Nanobody variants against a succinyl-CoA synthetase alpha subunit

The starting design is a nanobody (VHH) that sits against a helix and the adjoining loop of its target, succinyl-CoA synthetase subunit alpha from the DPANN group, possibly just one domain of it. Every structure and binding outcome here is computed, and none is measured.

Target sequence: MITSYANYEWFLKEDLSKYAGKWLAIIDKKIIASSDTAEKAILEAKTKFPNKRPFITKVRDKLSIL

Starting nanobody: QVQLVESGGGLVQAGGSLRLSCAASGFTSSDLFFHWYRQAPGKEREWVAAISLSTGSTHYADSVKGRFTISRDNAKNTVYLQMNSLKPEDTAVYYCNVVDLSGDPVFPDYWGQGTQVTVSS

Residues are numbered sequentially along each chain, without an antibody numbering scheme. Along the target helix, the binder's F33, S52 and L101 meet E39, its F33 and V99 touch I42, and its W47 and H59 cover L43. The binder's H35, Y37, N97 and D109 surround target K46, while framework residues E44 and R45 hydrogen-bond to the target loop at P50 and N51. Each variant is made from the current lead, the best design so far, and compared with it.

Does the S57→R variant enhance binding to the target? Prediction: No, binding is essentially unaltered. Binder position 57, in CDR2, only grazes target E39 with either side chain. Arginine could pair with a glutamate, but no salt bridge forms, although binder H59 gains a hydrogen bond to E39. The starting design remains the lead.

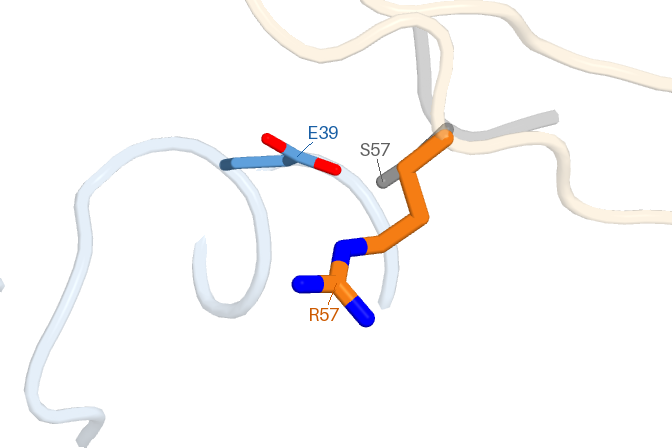
S57→R near target E39, with the old side chain in gray, the new one in orange and target residues in blue. Dashes in these pictures mark polar contacts in a single prediction; the description keeps to bonds found in a majority of the models.

Is binding preserved in the H59→V variant? Prediction: No, it's reduced. The CDR2 histidine rests against target L43, and with valine the binder cannot be placed reliably. Valine suits a leucine neighbour in principle, but may lack the ring's reach or polarity. The swap is dropped.

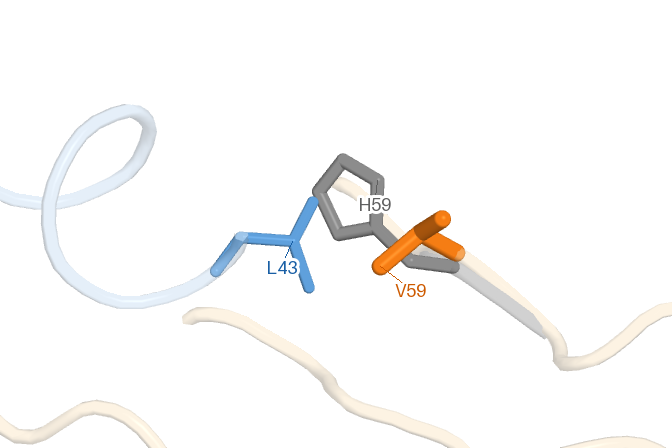
H59→V beside target L43, with the variant laid onto the earlier design's pose.

How is the thermodynamic favourability of binding affected by S52→Y? Prediction: It goes up sharply. The CDR2 serine hydrogen-bonds to target E39, whereas tyrosine lies against that residue. Binder H59 gains a hydrogen bond to E39, and binder L101 reaches target I42. The broad ring probably buries more of the helix surface, outweighing the lost serine bond. This variant becomes the current lead.

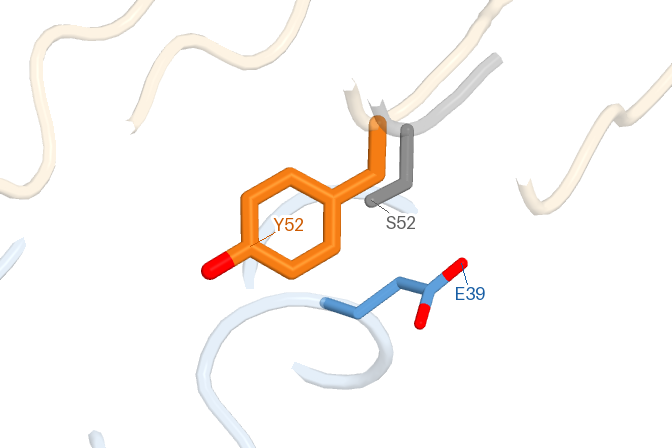
S52→Y beside target E39.

Does the F33→Y variant enhance binding? Prediction: No, binding is about the same. In the current lead, this CDR1 phenylalanine touches target E39, I42 and L43. Tyrosine keeps E39 and I42 but leaves L43, and binder H59 loses its bond to E39. The shared ring seems to do similar work either way, and the swap is not kept.

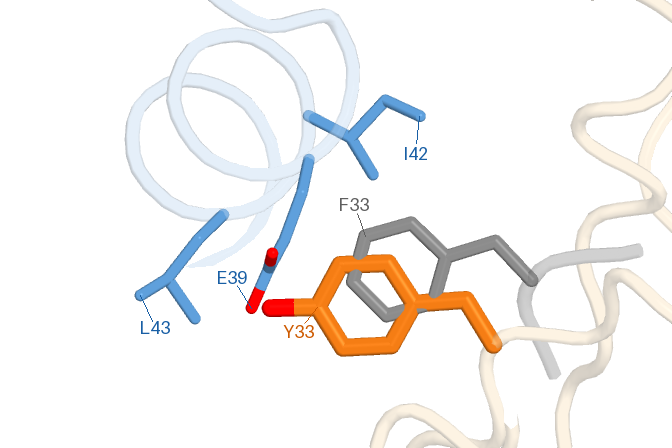
F33→Y with target E39, I42 and L43.

Is binding preserved in the D109→L variant? Prediction: No, it's greatly reduced. This CDR3 aspartate forms salt bridges with target K46 and R53, and its backbone also hydrogen-bonds to R53. With leucine, no dependable binding pose emerges. The likely cause is that a hydrophobic side chain leaves those positive charges without their partner. D109 stays.

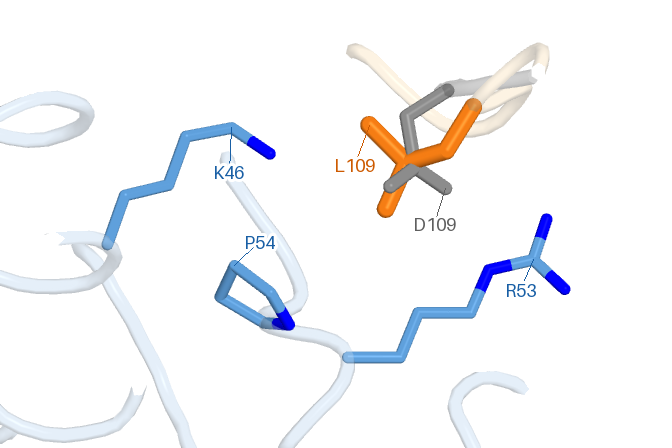
D109→L with target K46, R53 and P54.

How is the favourability of binding affected by V99→Y? Prediction: It goes down sharply. The CDR3 valine touches target I42. Tyrosine keeps that contact and also packs against and hydrogen-bonds to target K46, while binder D104 gains bonds to target T57 and K58. However, binder R45 loses its bonds to the target loop, and binder W47 leaves target T47. The bulky ring may be shifting the framework out of position, so the added contacts come at a price. V99 stays.

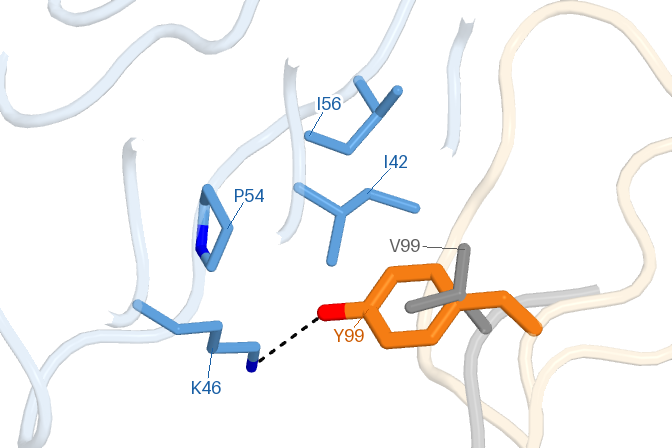
V99→Y with target I42, K46, P54 and I56.

Does the variant combining D104→G and F107→L enhance binding? Prediction: Yes, it enhances binding. Both swaps are in CDR3, where position 104 has no lasting target contact before or after. Binder F107 lies against target W23, I56 and T57; leucine keeps W23 and I56 and adds a backbone-to-backbone hydrogen bond with I56. Binder P105 gains a similar bond with target K58, and binder S57 bonds to target E39.

A flexible glycine and a smaller hydrophobic side chain may let the loop settle along the target strand, though neither swap can be credited alone. Both enter the current lead.

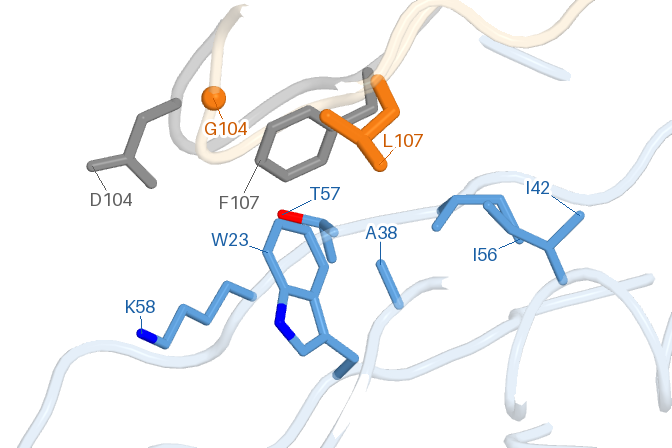
D104→G and F107→L with target W23, A38, I42, I56, T57 and K58.

Is binding preserved in the H59→L variant? Prediction: No, it falls steeply. In the current lead, the histidine both covers target L43 and hydrogen-bonds to target E39. Leucine yields no trustworthy pose. It is larger than valine yet also loses ground, suggesting that hydrophobic bulk cannot replace a flat, polar ring here. H59 stays.

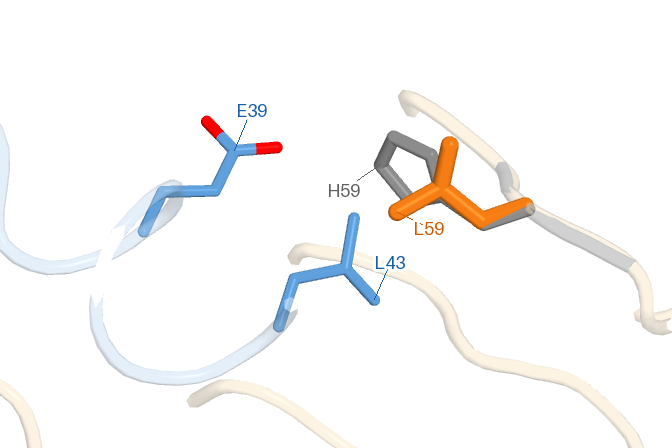
H59→L with target E39 and L43, the variant laid onto the earlier design's pose.

How is the favourability of binding affected by P105→H? Prediction: It is essentially unaffected. Proline and histidine at this CDR3 position both rest on target K58 and use their backbone to hydrogen-bond to target T57 and K58. Bonds made by the main chain can survive a change of side chain, which probably explains the tolerance. The lead keeps proline.

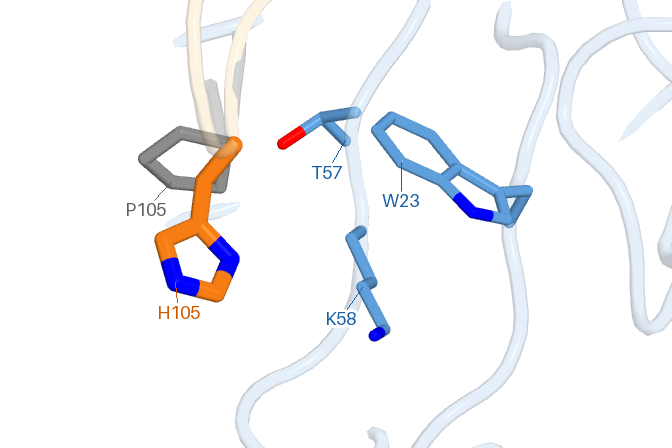
P105→H with target W23, T57 and K58.

Does the variant combining F33→M and L107→P enhance binding? Prediction: No, it reduces binding substantially. Methionine in CDR1 keeps target E39 and L43 but loses I42. Proline in CDR3 still touches target I56 but loses W23 and the backbone bond to I56, plausibly because it has no amide hydrogen to donate.

Binder P105 picks up target F55 and a backbone bond to I56, and binder Y37 bonds to the backbone of target K46, but binder E44 and R45 lose their bonds to the target loop. The interface seems to shift, and either swap could be responsible. Neither is kept.

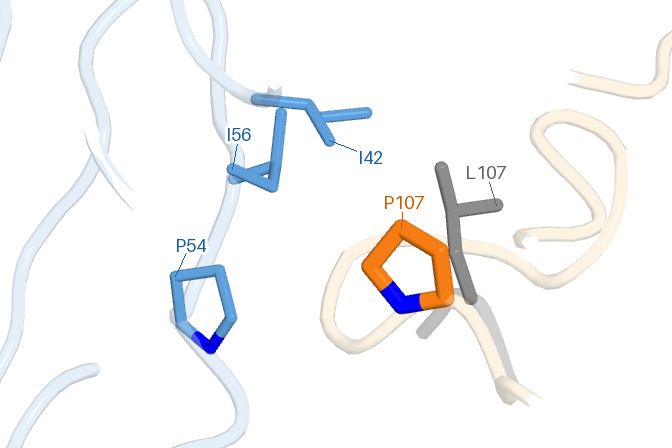
L107→P with target I42, P54 and I56, the old binder laid onto the new pose.

Is binding preserved in the H59→M variant? Prediction: No, it's greatly reduced. Methionine is long and flexible enough that it might cover target L43, but it is a poor substitute for histidine as a hydrogen-bond partner of target E39. The binder's placement is again uncertain. As with valine and leucine, the missing ring shape or polarity may be the cause. H59 stays.

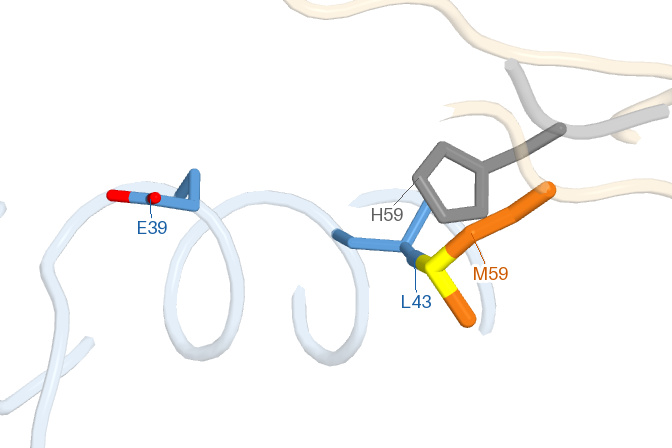
H59→M with target E39 and L43.

How is the favourability of binding affected by S57→T? Prediction: It barely changes. The binder's serine now hydrogen-bonds to target E39, while threonine only brushes it, and binder H59 loses its bond to E39 too. These bonds appear to contribute little, perhaps because water can replace them. The lead is unchanged.

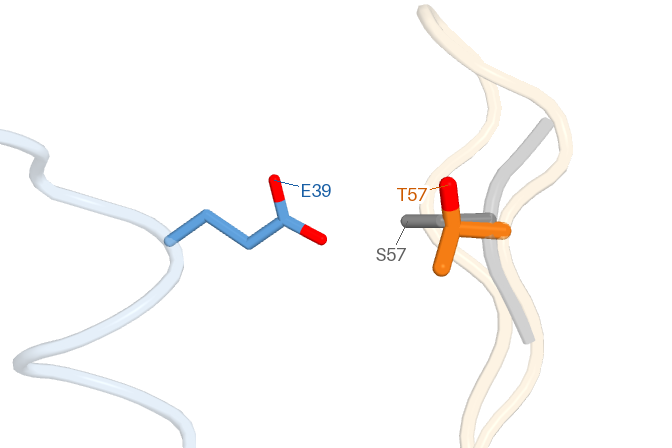
S57→T near target E39.

Does the N97→D variant enhance binding? Prediction: No, it reduces binding. At the base of CDR3, a hydrogen bond to target K46 becomes a salt bridge, but binder R45 loses its bond to the backbone of target P50, and binder H59 its bond to target E39. Since binder D109 already pairs with K46, another negative charge may bring repulsion and be costly to bury. N97 stays.

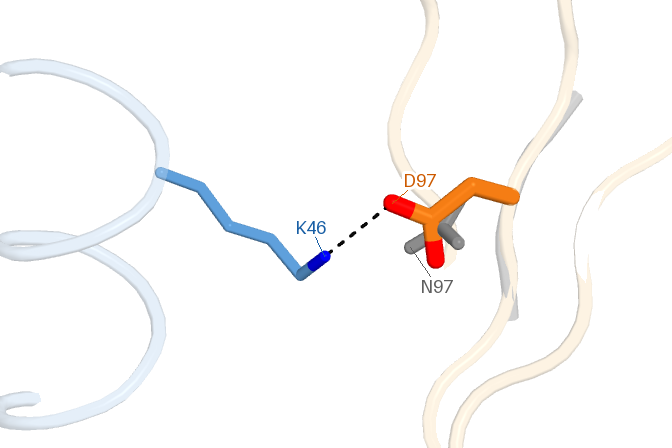
N97→D beside target K46.

Is binding preserved in the variant combining T55→Q and L101→P? Prediction: No, it drops a long way. Binder position 55, in CDR2, hardly reaches target E39 with either residue. In CDR3, L101 covers target A38 and I42, whereas proline keeps only I42. Farther along, binder P105 and L107 lose their backbone bonds to target K58 and I56, and L107 leaves target W23. Proline may distort the loop, although the swaps are not tested separately. Both are dropped.

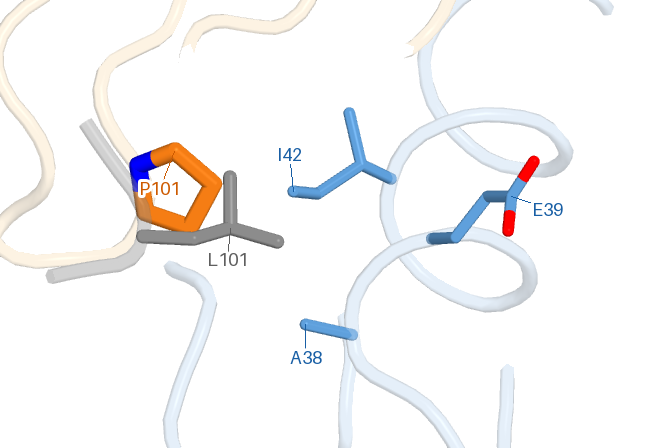
L101→P with target A38, E39 and I42.

How is the favourability of binding affected by F33→Y in the current lead? Prediction: It goes up. As before, tyrosine keeps target E39 and I42 and gives up L43, and this time binder S57 and H59 both lose their bonds to E39. The contacts do not explain the gain. The same swap made little difference before the CDR3 changes, so its value may depend on the surrounding design. This variant becomes the current lead.

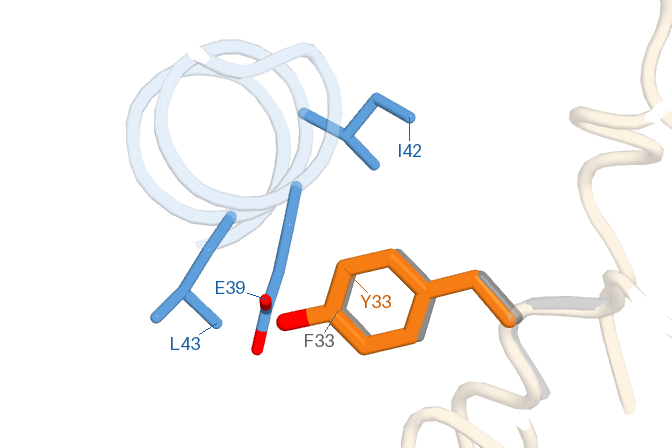
F33→Y with target E39, I42 and L43.

Does the variant combining Y33→Q and Y52→F enhance binding? Prediction: No, it reduces binding greatly. Both tyrosines lie against target E39, with Y33 also on target I42, and the variant has no reliable pose. Glutamine removes a ring and phenylalanine removes a hydroxyl; either loss, or both, could matter. The lead keeps its tyrosines.

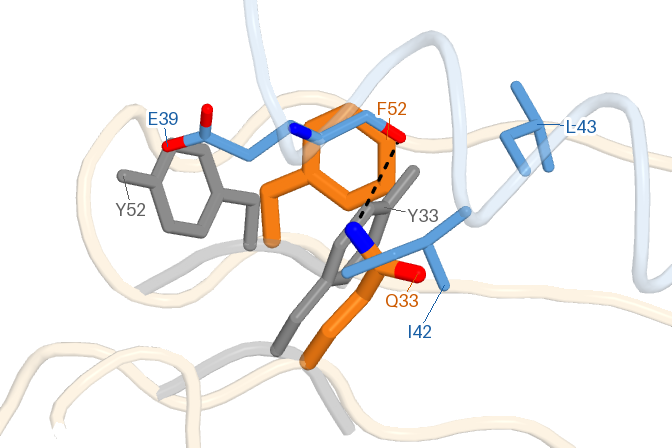
Y33→Q and Y52→F with target E39, I42 and L43.

Is binding preserved in the S30→N variant? Prediction: Yes, essentially preserved. Neither residue at this CDR1 position makes a consistent contact with the target, so one small polar side chain probably serves as well as another. Binder E44 gains some packing against target N51, with no clear benefit. The swap is not kept.

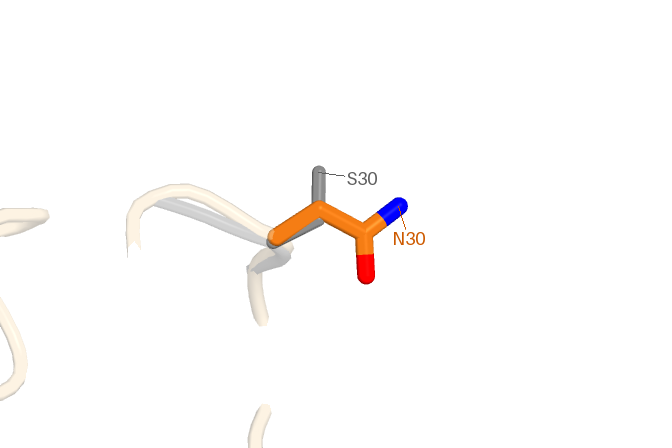
S30→N, with no target residue close enough to be drawn.

How is the favourability of binding affected by S54→T? Prediction: It is much the same. This CDR2 position stays clear of the target, leaving threonine's extra methyl group no target surface to cover. Binder E44 again settles against target N51, and the lead is unchanged.

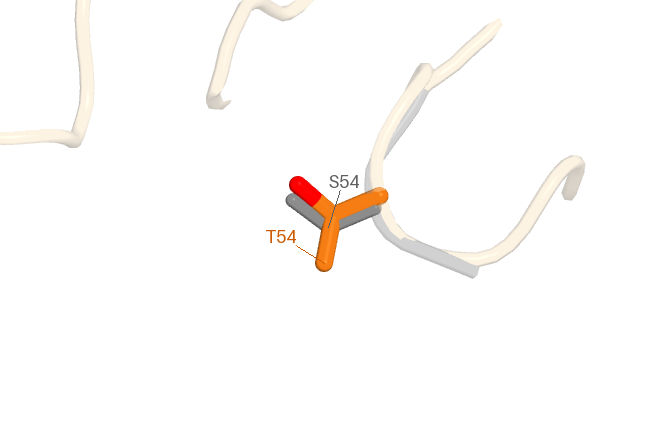
S54→T, with no target residue close enough to be drawn.

The best design overall carries F33→Y, S52→Y, D104→G and F107→L. It has a confidently modelled interface and is predicted to bind far better than the start.

Final nanobody: QVQLVESGGGLVQAGGSLRLSCAASGFTSSDLYFHWYRQAPGKEREWVAAIYLSTGSTHYADSVKGRFTISRDNAKNTVYLQMNSLKPEDTAVYYCNVVDLSGGPVLPDYWGQGTQVTVSS

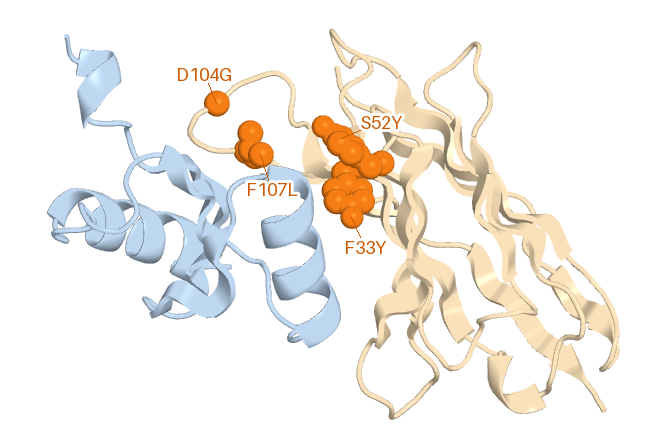
The whole final complex, with the target in pale blue, the binder in pale orange and side chains that differ from the start as orange spheres.

Along the target helix, the predictions favor aromatic cover for E39 and I42, supplied by binder Y33 and Y52, with compact V99 and hydrophobic L101 beside I42. Over target L43 they favor histidine at binder position 59, although its hydrogen bond to E39 appears dispensable. Target K46 and R53 call for an acidic residue at binder position 109, with neutral N97 alongside K46. Along the target strand, the favored CDR3 combines G104 with L107, which packs against target W23 and I56, and makes backbone bonds to I56 and K58.

The predictions argue against aliphatic or methionine replacements at binder position 59, a bulky ring at 99, an added acid at 97 and losing the acid at 109. Prolines at 101 and 107 and the loss of the ring at 33 are suspect, though each is tested only alongside another swap. Binder positions 30, 54, 57 and 105 tolerate the swaps tried. Several variants with weaker predicted binding gain contacts while loosening binder R45's hold on the target loop at P50 and N51, so the predictions favor keeping that framework contact intact.